Side-chain replacements in a minibinder against an Odoribacteraceae sigma-70 factor

Target, an RNA polymerase sigma-70 factor or one domain of it: MVGSEKILSLYKRDEKVAMQLLFDVYYDPLLLYCNRMVHDAEGAEDIVQECFVHLWFSRRLQSFEGDLDRFMFQAVRFRTINYIRDKHRRDKMHDDSSVDDCILPGILREEEAGQEIELLYRMINRLPDECRKIFLMAALDDMKYQEIADALQISVNTVKTQMKIALRFLREHLNKDSFSSILLFFVEDVF

Starting binder, 87 residues: VEEEFRRLIDKLRSGELDPEDAIEAMARIIKENPRNAERLMIFVFRLFRRYIRDSTSSSSSRPSRRRTFSRELFRFVISYFSRRDDD

Predicted starting complex, target first:
Amino acid sequence: MVGSEKILSLYKRDEKVAMQLLFDVYYDPLLLYCNRMVHDAEGAEDIVQECFVHLWFSRRLQSFEGDLDRFMFQAVRFRTINYIRDKHRRDKMHDDSSVDDCILPGILREEEAGQEIELLYRMINRLPDECRKIFLMAALDDMKYQEIADALQISVNTVKTQMKIALRFLREHLNKDSFSSILLFFVEDVF
Amino acid sequence: VEEEFRRLIDKLRSGELDPEDAIEAMARIIKENPRNAERLMIFVFRLFRRYIRDSTSSSSSRPSRRRTFSRELFRFVISYFSRRDDD
């Protein structure tokens, strides 16, 4: 009972409800992925929102067949790479050297990290709902544990326990290198 | 058309227009311009995000509230758009 199958079945009956559910399921993970690549929270929101607007008007998902998770991350990845490339061009507009030659290795490296973030999203989506909510509040909203506890009216110890459950689950389902790399970035930013 | 959207945002900032009426007016303009609908909708999202940032110069604009507002704005705007529905 993953959200992706429900979303695709809804597109045949009610596009508005299907698109709203698509946004609810994918917006936060895609924002996490995009922000990790661009390090620009407002830019990341622009990229992800534009992706959803494009999907709405193009009706690309109306007759979609395949892995929705993979499709959604690839769509955002494409836009994110273009954003990075355009940013590097603006930073080097007074330089005659080829921008594509300078940034291509970085783009390929970010695509490999993007595949790991796509897997991270799939694992985050398998977390229990309360655990996932707390994890995303820490990781995306930059909330301290006490702030999360206050917002949800629960104890700080409960927040710590749920975070421990989330990180253990992610450690068990990601390869060692992917988890260590992602954990270092998220733990340093969140805590 | 972009000037019309900027005028609507200026009215929002002055208090002449509430957000729901502004979104409804923008949605009508987009429906009347189907060739440019995608670009106009992207422009609406950028203007409203800037409006929220500017109107919340206090510390009440936390990332979690910004994400919640972006989610609600998307749902609200989509409720006004249908590529095939006749209202």

The site lay on target helices, where nonpolar M19, F23, F52, V53, W56 and F57 sat alongside acidic D24, D28, E42, E45, D46 and E50. The binder met it mainly through its third helix (including positions 37–53) and its fourth (including 62–82). All structures and outcomes were predicted computationally, and none was checked by experiment. Each variant was built on and compared with the incumbent, the best design so far. Replacements always refer to the binder.

1. R66Y, R71A and R75W removed three arginines from helix 4. R66 had grazed target E45, R71 had lain against target F23 and paired with D24 and D28, and R75 had touched target Q20 and paired with D24. As for this variant, it was predicted to bind worse. It had no dependable pose, but losing several charge pairs with an acidic surface was a possible cause.

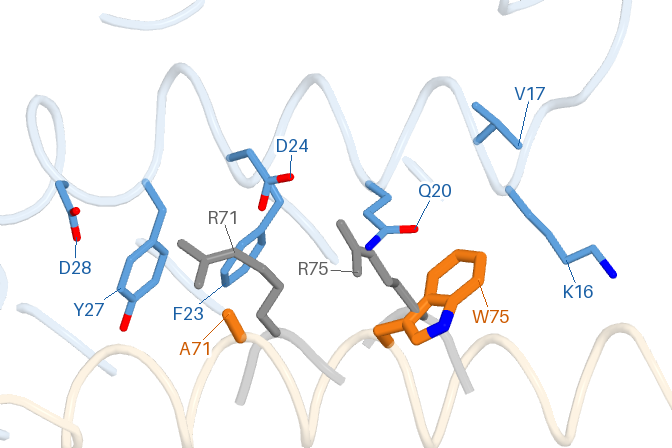
R75W and R71A near target Q20, F23, D24 and D28, with old side chains gray, new ones orange and target residues blue. Only one of the repeated predictions is pictured each time, with dashes for its possible hydrogen bonds; the text follows the consensus of the predictions, so the two can differ.

2. M41Y and R53H altered helix 3, where M41 had packed against target V53 and F57, and R53 had formed a salt bridge with target E42. Carrying both, the binder was expected to attach less firmly. Its placement was uncertain, and neither replacement could be singled out.

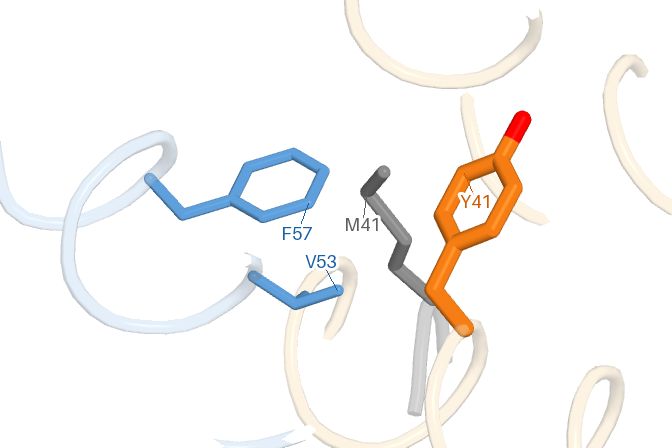
M41Y beside target V53 and F57.

3. A37S, I42L, F74L and R84Y came together. A37 had touched target F57, I42 target E50 and V53, and F74 target M19, F23 and F52, while loop residue R84 had no lasting contact. The modelled interface was plausibly less stable, and no reliable pose emerged. Leucine may have underfilled the nonpolar space occupied by the F74 ring.

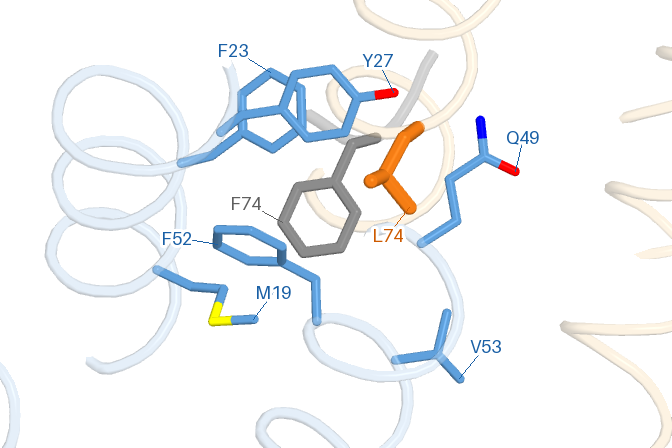
F74L among target M19, F23, F52 and V53.

4. R53H and R75L replaced the arginines paired with target E42 and D24, respectively. With these replacements, predicted binding was essentially untouched. H53 only brushed target E42 and L75 kept the contact with target Q20. Elsewhere, binder F45, F74 and F81 gained packing against target Q49, V53 and F57, respectively. Both salt bridges seemed dispensable, perhaps offset by that packing.

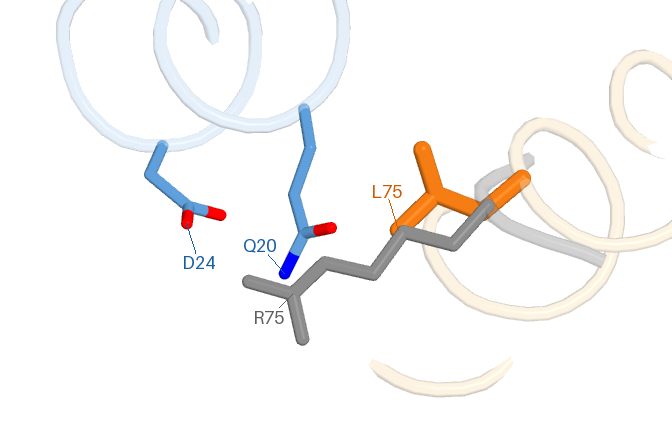
R75L beside target Q20 and D24.

5. E38F, R46F and I78S spanned both helices. E38 had hydrogen-bonded to target H54 and touched F57, R46 had paired with target E50, and I78 had rested on target K16 and W56. The variant behaved in the model as a severely compromised binder, with no trustworthy pose. Phenylalanine could supply neither polar interaction, and serine offered little nonpolar surface, so several losses may have added up.

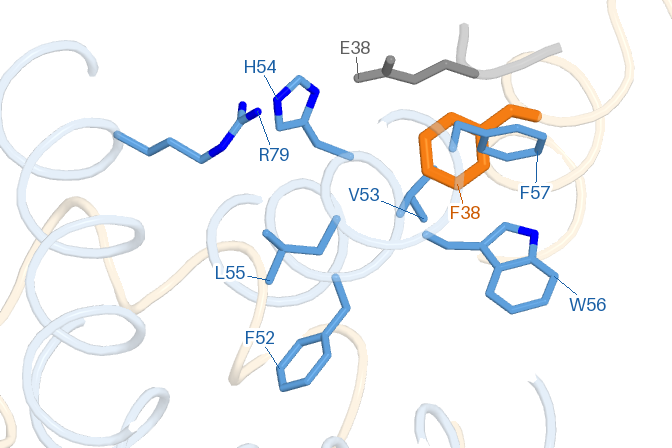
E38F near target H54 and F57, with the variant overlaid on the earlier design's pose.

6. E38D, S79D and R83Y were combined. E38 had bonded to target H54, S79 had grazed target K16, and loop residue R83 had paired with target E15 and bonded to the W56 backbone, though close to the like charge of target R59. This binder ended up with worse predicted binding and an unresolved pose. The shorter aspartate at 38 may have fallen short of the histidine.

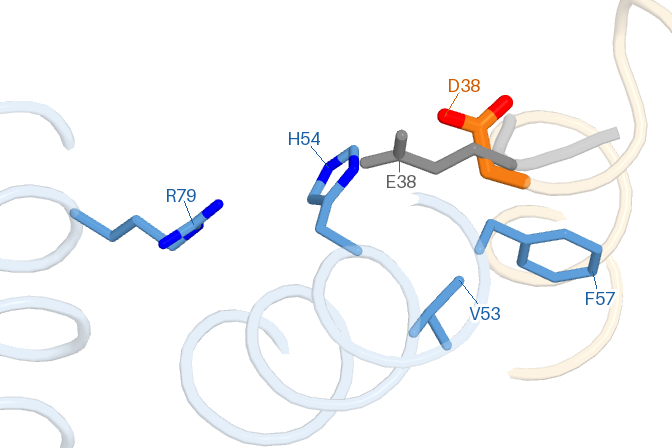
E38D near target V53, H54 and F57.

7. I42M, R53V, R75V and F81S were made together. I42 had packed against target E50 and V53, R53 and R75 had paired with target E42 and D24, and F81 had scarcely reached target W56. Carrying all four, the binder was predicted to attach more firmly, and it became the incumbent. M42 additionally reached target Q49, V53 of the binder made no lasting contact, V75 still touched target Q20, and S81 remained marginal. Binder R46 gained a salt bridge with target D46, and E38 and F45 gained packing. Flexible methionine may have let helix 3 settle more closely, although its contribution was not isolated.

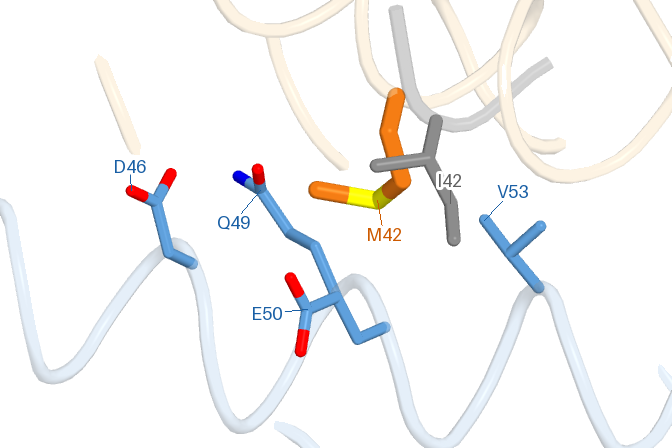
I42M among target D46, Q49, E50 and V53.

8. E38T, F45Y and R67T came next. E38 had bonded to target H54, F45 had packed against target Q49 and V53, and R67 had paired with target D28 and D141 while touching Y27, L31 and L140. The predicted interface was much less stable, and the pose uncertain. Threonine probably lacked the reach, as well as the charge, of either residue it replaced.

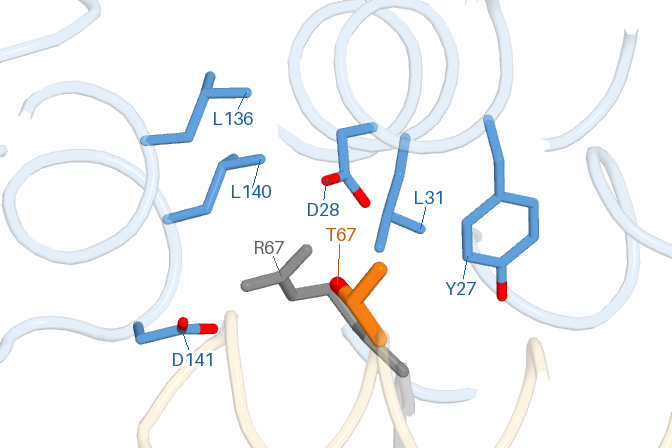
R67T near target Y27, D28 and D141, with the variant overlaid on the earlier design's pose.

9. E38H and F45L changed two helix 3 residues that had both touched target V53, with E38 also bonding to target H54. With this pair, modelled binding was badly compromised, and the binder could not be placed reliably. Loss of the carboxylate, the aromatic ring or both may have loosened the helix.

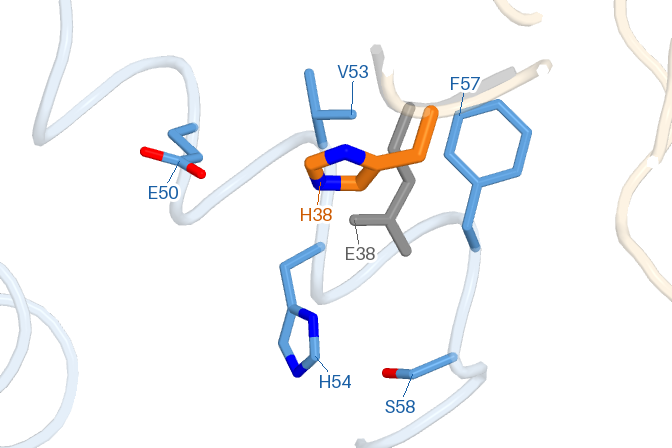
E38H near target V53, H54 and F57.

10. S79D and S81Q replaced two helix 4 serines, the first barely reaching target K16 and Q20, the second target W56. The variant behaved as an improved binder in the model and became the incumbent. D79 formed a salt bridge with target K16 and Q81 packed against target F57, although binder R67 lost target L31. Larger side chains apparently put two underused positions to work. S79D was therefore an unlikely sole cause of the decline in variant 6.

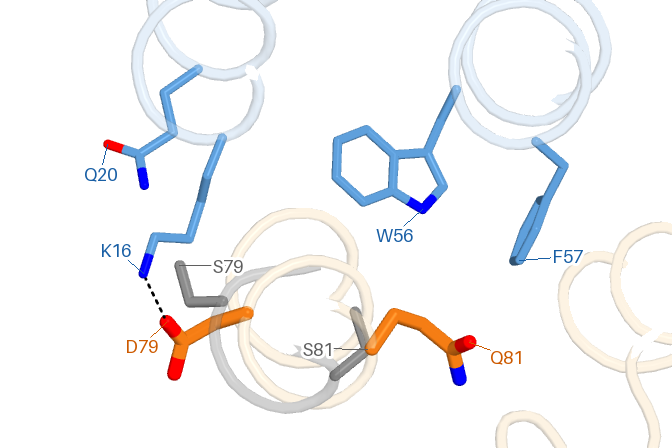
S79D and S81Q near target K16, Q20, W56 and F57.

11. F45L, R71K, F74Y and D79R were combined. F45 had touched target Q49 and V53, R71 target F23 and D24, and F74 target M19, F23 and F52, while D79 had paired with target K16. Predicted binding ended up far worse, without a credible pose. R79 could have repelled the lysine, and Y74 may have pushed a hydroxyl into nonpolar surroundings.

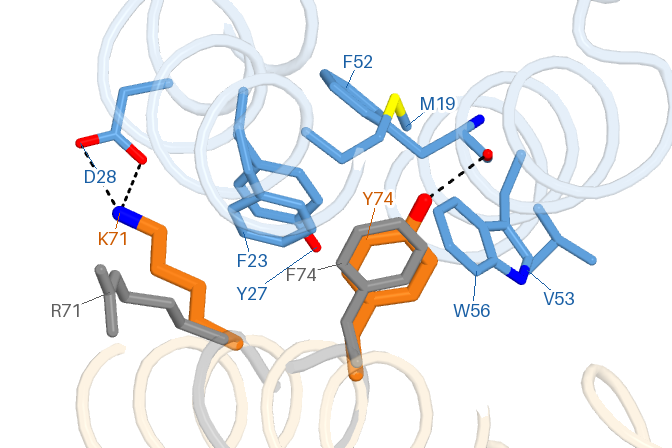
F74Y and R71K near target M19, F23, D28 and F52.

12. S64W, R67V and F74R altered helix 4. S64 had brushed target D141 and M143, R67 had paired with target D28 and D141, and F74 had occupied the patch around target F23. So changed, the binder was expected to attach far less firmly. No pose was dependable, but removing a charge from acidic partners while adding one to a nonpolar patch was likely costly.

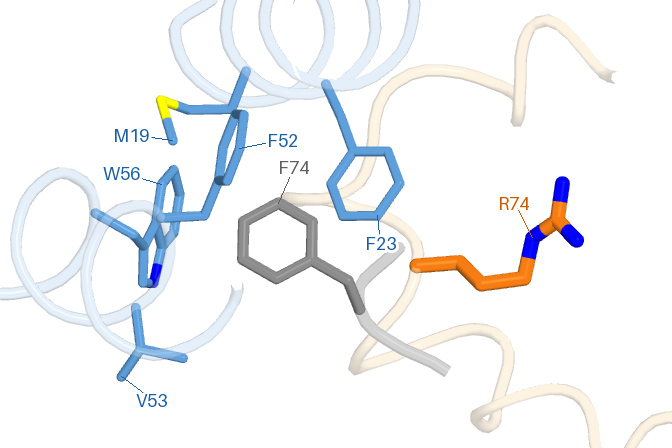
F74R among target M19, F23 and F52, with the variant overlaid on the earlier design's pose.

13. M41A, P63I and R66P replaced residues that had, respectively, packed against target V53 and F57, touched target D141, and paired with target E45. The modelled interface was much less stable and its geometry unresolved. Alanine may have left a gap, and proline, lacking a backbone NH, may have distorted helix 4.

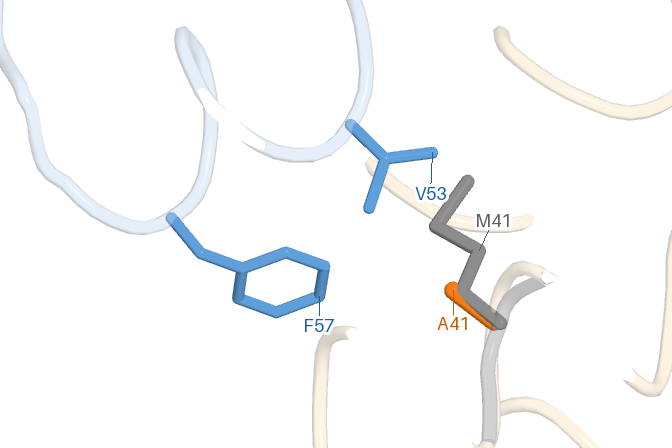
M41A beside target V53 and F57.

14. M41R, F74A and D79L were made together. M41 had touched target V53 and F57, F74 target M19, F23 and F52, and D79 had paired with target K16. Predicted binding was severely compromised, with no reliable placement. Each replacement plausibly mismatched its site, putting a charge against nonpolar residues, removing a ring or breaking an ion pair.

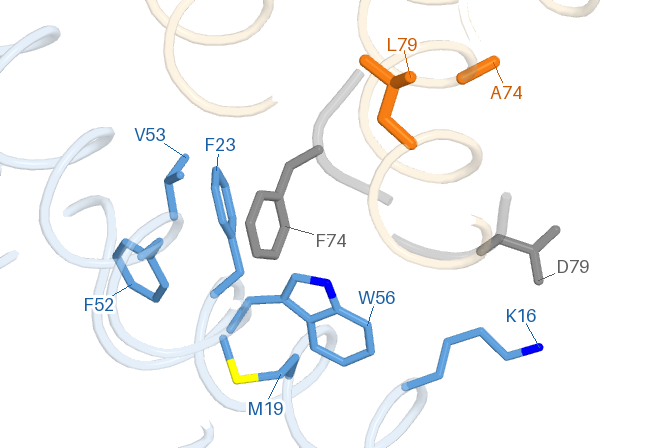
F74A and D79L near target K16, M19, F23 and F52, with the variant overlaid on the earlier design's pose.

15. M41Y, R66I and S82L were combined. M41 had packed against target V53 and F57, R66 had paired with target E45, and S82 had grazed target K16 and W56. The variant behaved in the model as a greatly improved binder and became the incumbent. Y41 hydrogen-bonded to target Q49 and packed against Q49 and V53, I66 lay against target E45, and L82 against target W56. Binder M42 and F45 lost target V53, while binder R49 traded its hydrogen bond with target Q49 for one to the E42 backbone. The new tyrosine bond and added nonpolar packing may have shared the credit. M41Y had also appeared in variant 2, so its value seemed to depend on the accompanying residues.

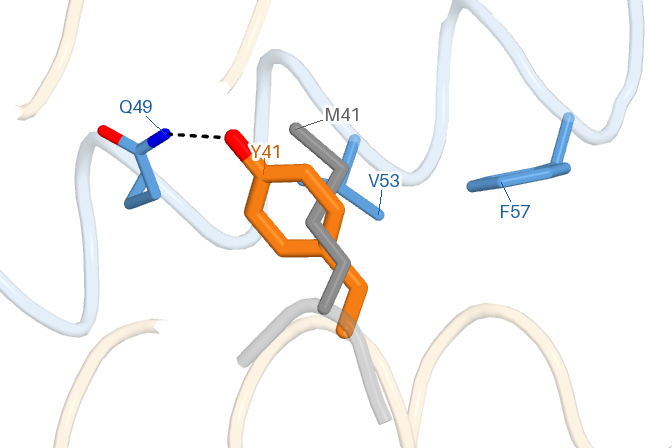
M41Y beside target Q49, V53 and F57.

16. Y41L, R49E, F74H and D79N followed. Y41 had bonded to target Q49, R49 had paired with target E45 and D46, F74 had touched target M19, F23, F52, V53 and W56, and D79 had paired with target K16. This binder ended up with far worse predicted binding and no trustworthy pose. Glutamate at 49 probably faced repulsion from the target's acids, compounding the loss of a hydroxyl, a nonpolar ring and a salt bridge.

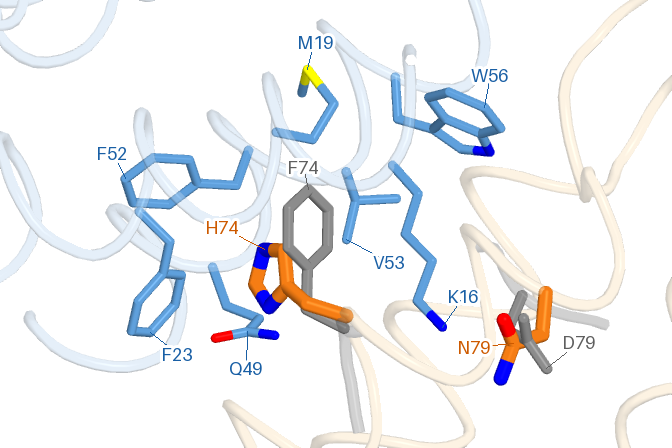
F74H and D79N near target K16, M19, F23 and W56, with the variant overlaid on the earlier design's pose.

Variant 15 was the best design overall, with a confidently modelled interface and far better predicted binding than the start. It carried M41Y, I42M, R53V, R66I, R75V, S79D, F81Q and S82L.

Final binder: VEEEFRRLIDKLRSGELDPEDAIEAMARIIKENPRNAERLYMFVFRLFRRYIVDSTSSSSSRPSRIRTFSRELFVFVIDYQLRRDDD

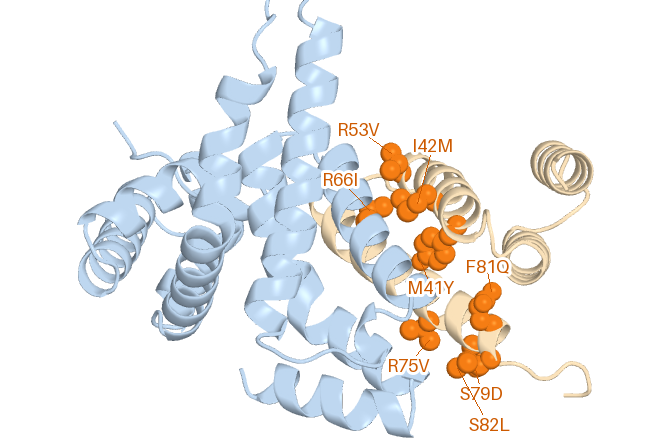
The final complex, with the target pale blue, the binder pale orange and side chains differing from the start as orange spheres.

The predictions favored a nonpolar core bordered by matched charges, although grouped replacements left individual contributions uncertain. On the binder, this meant phenylalanine at 74 against target M19, F23 and F52, aliphatic I78 and L82 against target W56, and F45 and M42 beside target Q49. Polar positions favored glutamate at 38 for target H54, tyrosine at 41 for target Q49 in the final context, and aspartate at 79 for target K16. Arginines at 46, 49, 67 and 71 matched the target's acids, whereas 53, 66 and 75 accepted aliphatic residues. The predictions argued against replacing E38, F45 or F74, since even conservative changes there appeared only in variants that fared worse. They also disfavored removing those four arginines, proline within helix 4, and like charges facing target K16, E45 or D46.